The binder covers a patch of ClpS, the Clp protease adaptor from a Chlorobiota bacterium, where a helix with hydrophobic and acidic side chains lies beside a strand.

Target sequence: MFLMHSTEQAPDILEIYEIETVDSQNANGNGNVILFNDDYHTFDDVIVQILKATHCSIQKAEQYTWEVHNNGKSNVFQGSIVDCLFVSAVLEEIDLKTHIEY

Starting minibinder, 93 residues: LIKVIFEKENGGISVSIGFELSEEEEDEEEELKALEAAIIYVIRALEELEEEIEEEVDDEEIKREFRRLKRRLKRKFADLLLEAIERARRRQQ

A model of the two together, with the target as the first chain:
């Protein structure tokens, strides 16, 4: 585990866990991009960035933005891990907070 | 095999990430899955580290540099996965 503080262990020690995700399925969308609420961005900022990142319809971008406001988070994209990495990076260009969940 | 090293220095944060892909050609599907799992693990570790930096570090420039690093790494990981997927396809043919 790499905590930034007192984890000065030998750098050649990495534990590679076989991550047994409990996956009863990863059909369709192997990853999800979760967008979190903040107090910094306006609704329009968020809507525009969701459109840019996911290429969804304006109606969906508005729905996601309202979900983030009302529920604190919204799953704004489902797809391959590759696509999730790119979508997350685009959302974060304006400092929106995202997590990728699998 | 992926190695990730995080070091905190005075007034700054240094992050070193290295990828060491083993040679072996045998089970390309398993190799792709292992690479994907390793990338997912690193992304989760970066997300956790970001939360710690936001709580412990007062310097806004360091926080911005970490966010830029995180975005750059996400793009590099995506490129790495795309290359691995293409290699696996060629060997199936």
């Amino acid at each position: 585990m790499f905590l930034m503080h007192s984890t000065e262990q030998a750098p050649d020690i990495l534990e590679i866990y076989e991550i047994e995700t409990v996956d009863s399925q990863n059909a369709n969308g192997n990853g999800n991009v979760i967008l979190f609420n903040d107090d910094y961005h306006t609704f329009d900022d968020v809507i525009v960035q969701i459109l840019k990142a996911t290429h969804c319809s304006i109606q969906k971008a508005e729905q996601y933005t309202w979900e983030v406001h009302n529920n604190g988070k919204s799953n704004v994209f489902q797809g391959s891990i590759v696509d999730c990495l790119f979508v997350s990076a685009v959302l974060e260009e304006i400092d929106l907070k995202t997590h990728i969940e699998y | 095999l992926i190695k990730v090293i995080f070091e905190k220095e005075n007034g700054g944060i240094s992050v070193s990430i290295g990828f060491e892909l083993s040679e072996e050609e045998e089970d390309e599907e398993e190799e792709l899955k292992a690479l994907e799992a390793a990338i997912i693990y690193v992304i989760r570790a970066l997300e956790e580290l970001e939360e710690e930096i936001e709580e412990e570090v007062d310097d806004e420039e360091i926080k911005r540099e970490f966010r830029r690093l995180k975005r750059r790494l996400k793009r590099k990981f995506a490129d790495l996965l795309l290359e691995a997927i293409e290699r696996a396809r060629r060997r199936q043919q």

The binder's first helix rests against target Ile81, Leu85, His99 and Tyr102, while its second follows the target helix from Val82 to Glu93. All structures and changes in binding described here are computed, and none is confirmed by experiment. Each trial makes its swaps in the incumbent, the best binder so far.

## Trial 1

Ile2 to Tyr, Lys3 to Glu and Glu47 to Met: predicted binding deteriorates versus the incumbent. Binder positions 2 and 3 make no lasting contact before or after. Met47 still leans on target His99 but lacks the glutamate's hydrogen bond to the backbone of target Ile100. That loss is a plausible cause, although the binder also shifts position.

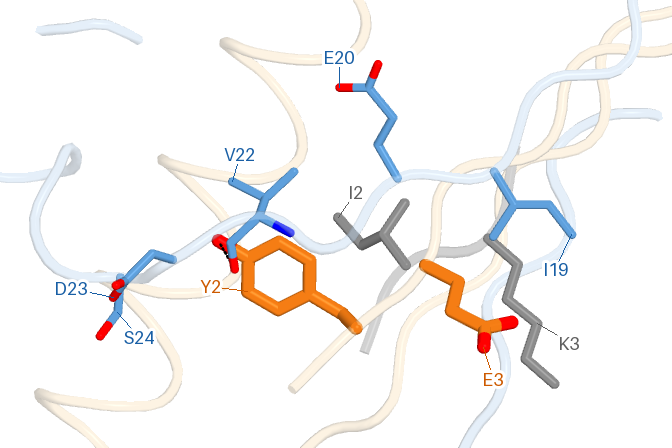
Ile2 to Tyr and Lys3 to Glu, with the old binder laid onto the new pose, old side chains in gray, new ones in orange, and target residues including Ile19 and Val22 in blue. Each close-up shows one of several predicted models, with close polar atoms joined by dashes; the text follows the consensus of the predictions, so the two can differ.

## Trial 2

The computed affinity of the variant with Lys70 to Ala and Leu81 to Tyr comes out far behind the incumbent's. Alanine cannot keep Lys70's salt bridge to target Glu92, and tyrosine may be too bulky where Leu81 meets target Val82. The variant has no reliable placement, so neither explanation can be checked.

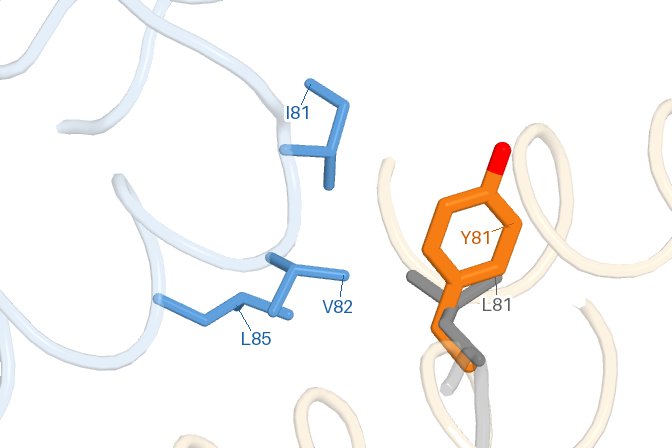
Leu81 to Tyr, overlaid on the earlier pose, with target Ile81, Val82 and Leu85.

## Trial 3

Once Glu47 to Gln and Lys74 to His are introduced, the modelled interaction persists essentially unaltered, and the incumbent stays. Gln47 keeps the hydrogen bond to target Ile100 and adds packing against it. His74 still touches target Leu85 but gives up the lysine's links to target Ser88 and Glu92. Gains and losses may cancel in the shifted pose.

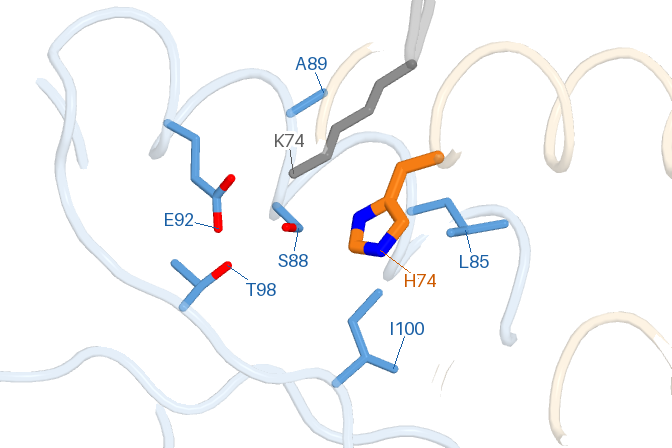
Lys74 to His, with target Leu85, Ser88 and Glu92.

## Trial 4

Together, Glu36 to Asp, Ile40 to Gln, Glu47 to Val and Glu52 to Asp seem highly unfavorable to predicted binding. No dependable complex emerges. In the incumbent, Glu36 and Ile40 cover target Ile81, and Glu52 has no regular partner. Putting a polar group at position 40 could spoil that packing, while valine at 47 cannot supply the side-chain hydrogen bond to target Ile100.

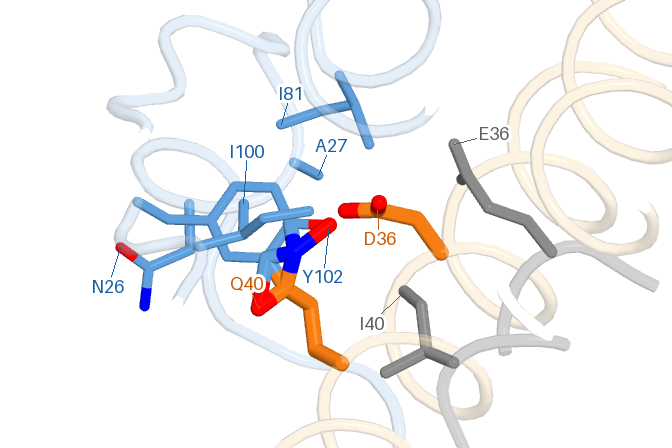
Ile40 to Gln and Glu36 to Asp, with target Ile81, Ile100 and Tyr102.

## Trial 5

The prediction for Glu56 to His, Lys70 to Arg and Phe77 to Asn is severely impaired binding, with no well-defined pose. Glu56 has no stable target contact, and arginine retains the charge that Lys70 offers target Glu92, though with a different shape. Phe77 only grazes target Leu85, so the contacts do not readily explain so large a loss.

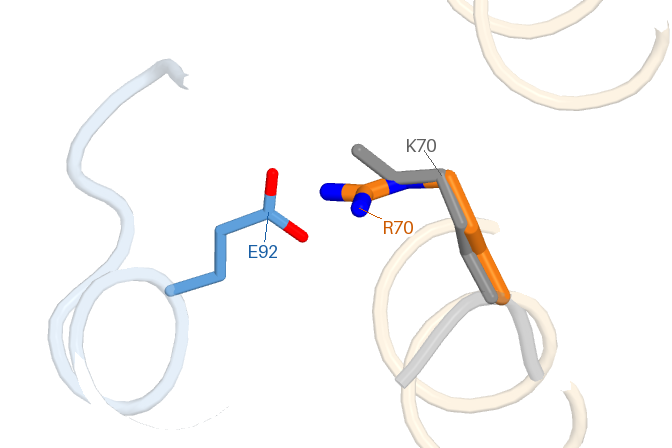
Lys70 to Arg, overlaid on the earlier pose, with target Glu92.

## Trial 6

Ile43 to Ser with Asp79 to Tyr seems to hurt modelled binding. In the incumbent, Ile43 presses against target Leu85, whereas Asp79 merely brushes target Phe86. The variant's position is uncertain, but exchanging a hydrophobic contact for a small polar serine is a likely cost.

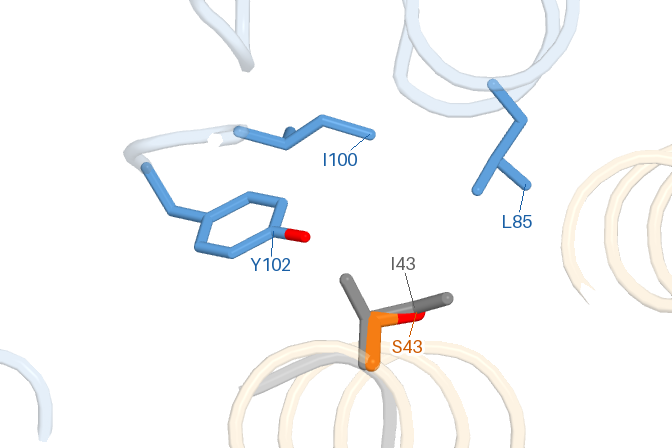
Ile43 to Ser, overlaid on the earlier pose, with target Leu85, Ile100 and Tyr102.

## Trial 7

Ile40 to Leu and Arg72 to Glu: predicted binding improves, and this variant becomes the incumbent. Leu40 meets target Ile81 and Tyr102 as isoleucine does, and position 72 remains without a steady partner. The binder resettles, however, so that Ile43 reaches target Ile100, and binder Phe6 and Lys8 form backbone hydrogen bonds with target Leu14 and Asp12. Leucine's different branching may permit this seating, though the swaps are not tested apart.

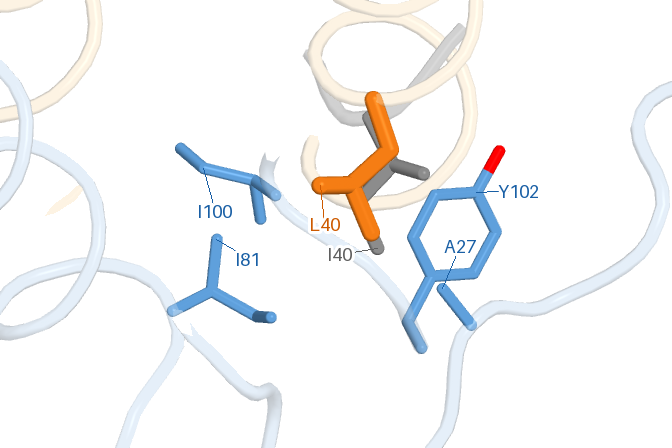
Ile40 to Leu, with the old binder laid onto the new pose beside target Ile81, Ile100 and Tyr102.

## Trial 8

With Glu36 to Leu, Lys74 to Tyr and Phe77 to Leu, computed affinity comes out ahead, and all three swaps are carried forward. Leu36 offers target Ile81 a nonpolar partner and also touches target Gly29. Tyr74 loses the lysine's hydrogen bond and salt bridge, but stretches from target Leu85 and Ser88 across to Ile100. Position 77 stays marginal. Fuller coverage of hydrophobic surface may outweigh the lost polar bonds, helped by a shift that pairs binder Glu54 with target Lys97.

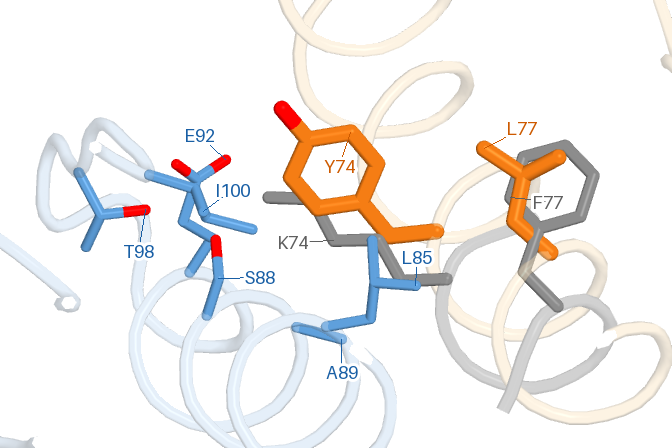
Lys74 to Tyr and Phe77 to Leu, with target Leu85, Ser88, Glu92 and Ile100.

## Trial 9

Once Ala38 to Val, Lys70 to Pro, Tyr74 to Met and Arg75 to Ile are introduced, the predicted interaction weakens sharply and the pose becomes unreliable. The swaps remove the charges that pair Lys70 and Arg75 with target Glu92 and Glu93, along with the ring that reaches target Ile100. Proline may also distort the binder's second helix. Ala38 is peripheral, but the blame cannot be apportioned.

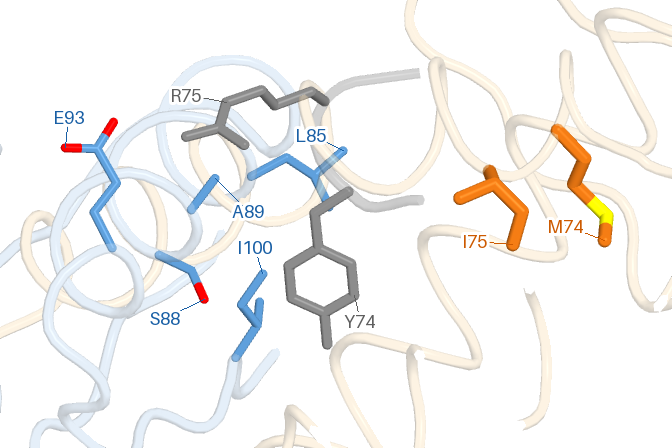
Tyr74 to Met and Arg75 to Ile, overlaid on the earlier pose, with target Leu85, Ala89, Glu93 and Ile100.

## Trial 10

Ile43 to Phe and Glu54 to Tyr, placed in the incumbent, appear strongly unfavorable to computed binding. Ile43 fits against target Leu85 and Ile100, where a phenyl ring may lack room, and tyrosine cannot reproduce Glu54's salt bridge to target Lys97. With no trustworthy structure for the variant, either swap could be responsible.

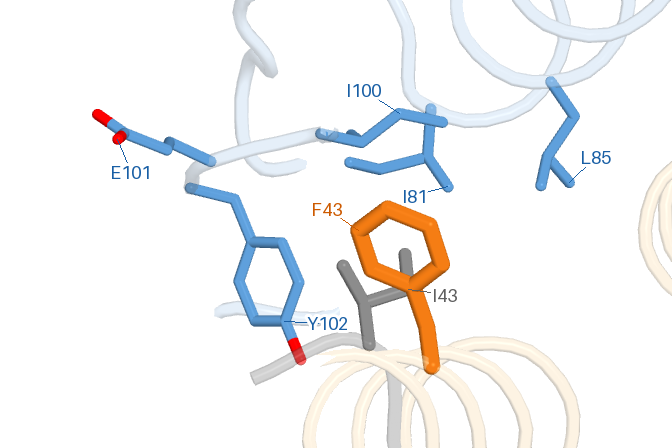
Ile43 to Phe, with target Ile81, Leu85, Ile100 and Tyr102.

## Trial 11

The calculation for Ala38 to Leu, Ile39 to Val, Glu47 to Gln and Glu51 to Asp gives improved binding, making this the incumbent. Positions 38 and 39 stay at the fringe of the interface. Gln47 keeps the hydrogen bond to the backbone of target Ile100 and again adds packing there. Whereas Glu51 scarcely reaches target His99, Asp51 hydrogen-bonds to it and forms a salt bridge with target Lys97. The gain plausibly comes from this better polar fit to the strand, although the pose also moves.

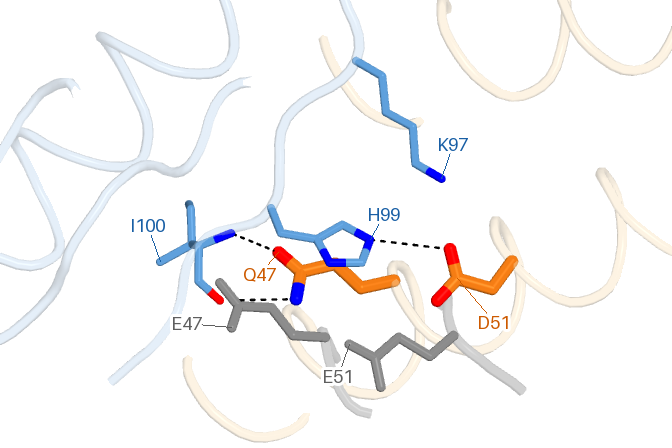
Glu47 to Gln and Glu51 to Asp, with target Lys97, His99 and Ile100.

## Trial 12

Ser14 to Glu, Glu20 to Arg and Ala37 to Pro seem to hurt predicted binding. The contacts do not show why: binder positions 14 and 20 remain unengaged, and position 37 skims target Val22 either way. Proline, which lacks a backbone amide hydrogen, may strain the binder's first helix.

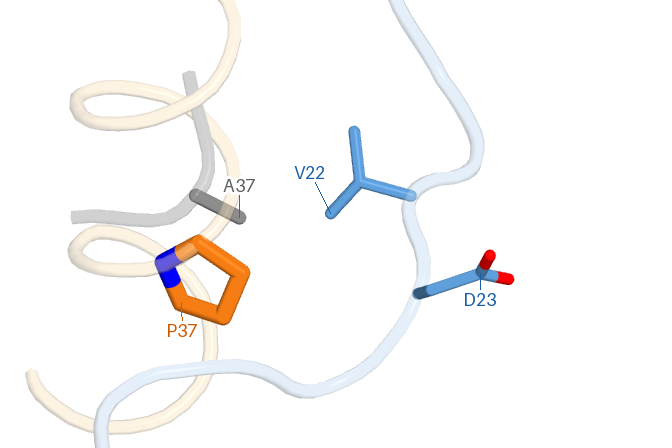
Ala37 to Pro, with the old binder laid onto the new pose beside target Val22 and Asp23.

## Trial 13

Ala37 to Ser, Leu40 to Ile and Tyr74 to His: modelled binding deteriorates greatly versus the incumbent. Ile40 loses the leucine's contact with target Ile81 and its backbone hydrogen bond to target Tyr102. His74 hydrogen-bonds to target Ser88 but falls short of target Ile100. Ser37 gains contacts with target Ile19 and Val22, which apparently cannot make up for the thinner central packing.

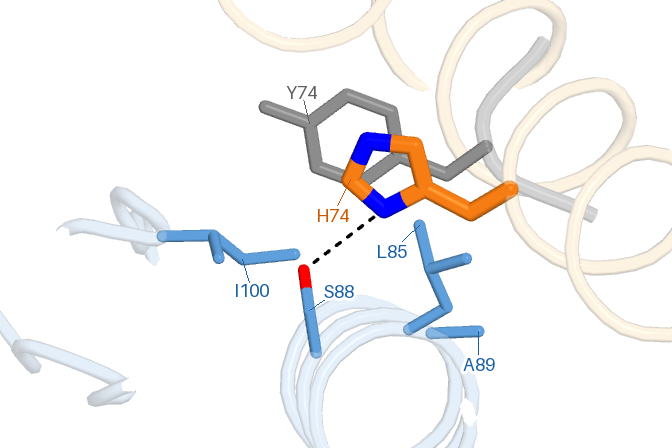
Tyr74 to His, with target Leu85, Ser88, Ala89 and Ile100.

## Trial 14

With Lys3 to Arg, Leu40 to Ile and Ile43 to Val, expected affinity comes out far behind the incumbent's. Binder position 3 still has no consistent partner. Ile40 touches target Ala27 but again forfeits target Ile81 and the hydrogen bond to target Tyr102, while the shorter Val43 hardly reaches target Leu85 and Ile100. Even conservative swaps seem costly where shapes fit closely.

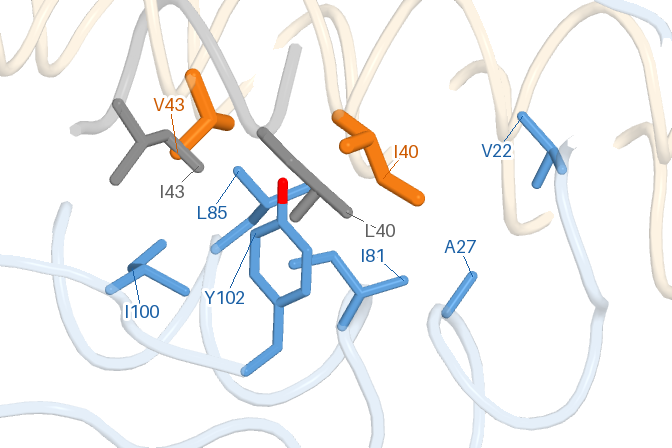
Leu40 to Ile and Ile43 to Val, with target Ile81, Leu85, Ile100 and Tyr102.

## Trial 15

Once Phe6 to Met and Ser14 to Glu are introduced, the computed interaction persists much as before, and neither swap is kept. Binder position 6 trades glancing contact with target Asp12 and Ile13 for an equally light touch on target Leu14, and binder Glu14 stays unengaged. Its apparent harmlessness here suggests that the other swaps account for the loss in trial 12.

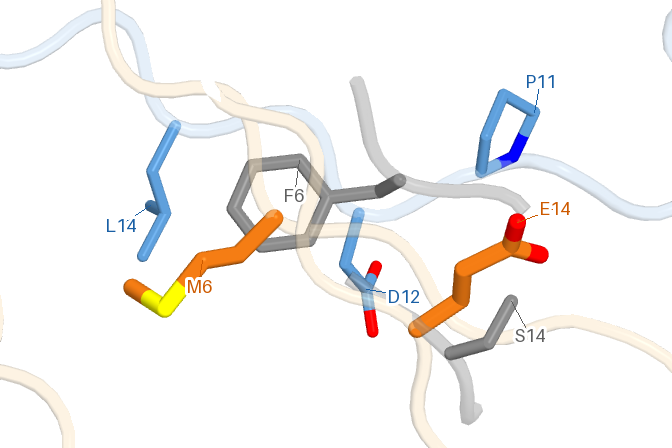
Phe6 to Met and Ser14 to Glu, with target Pro11, Asp12 and Leu14.

## Trial 16

Leu1 to Asp, Leu36 to Ala, Arg71 to Met and Leu82 to Ile together seem unfavorable to predicted binding. Asp1 lets go of target Glu18, and Ala36 touches target Ala27 instead of Ile81. Met71 keeps some packing but loses the arginine's hydrogen bond to the backbone of target Glu92 and its salt bridge to target Asp95. Ile82 retains target Val82 and Phe86, so the other swaps are the likelier causes.

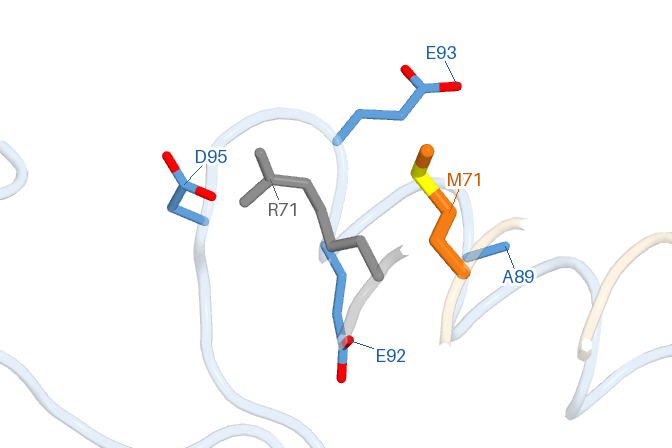
Arg71 to Met, with target Ala89, Glu92, Glu93 and Asp95.

## What the target wants

The best design is the incumbent from trial 11, which combines the swaps of trials 7, 8 and 11. It is predicted to bind far better than the starting design, through a confidently modelled interface.

Final sequence: LIKVIFEKENGGISVSIGFELSEEEEDEEEELKALLALVLYVIRALQELEDEIEEEVDDEEIKREFRRLKRELYRKLADLLLEAIERARRRQQ

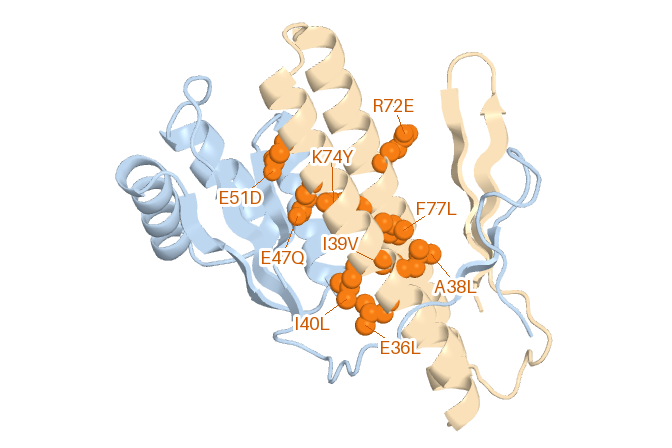
The whole final complex, with the target in pale blue, the binder in pale orange, and side chains that differ from the start as orange spheres.

Because every trial combines swaps, the preferences at single positions are inferences. The predictions favor close hydrophobic coverage of target Ile81, Leu85, Ile100 and Tyr102, supplied by leucines at binder positions 36 and 40, isoleucine at 43, and a tyrosine at 74 that spans helix and strand. Binder Ala78, Leu81 and Leu82 extend this cover over target Val82 and Phe86.

Around that center, they favor matched polar groups. Binder position 47 suits a side chain such as glutamine that can hydrogen-bond to the backbone of target Ile100. Acids at binder positions 51 and 54 complement target Lys97, while basic residues at 70, 71 and 75 pair with target Glu92, Asp95 and Glu93, respectively.

The predictions argue against shrinking or enlarging binder Ile43, putting isoleucine or a polar residue at 40, removing the paired charges, and placing proline in either helix. The favorable exchange of a salt bridge at position 74 comes with broader packing across the hydrophobic center.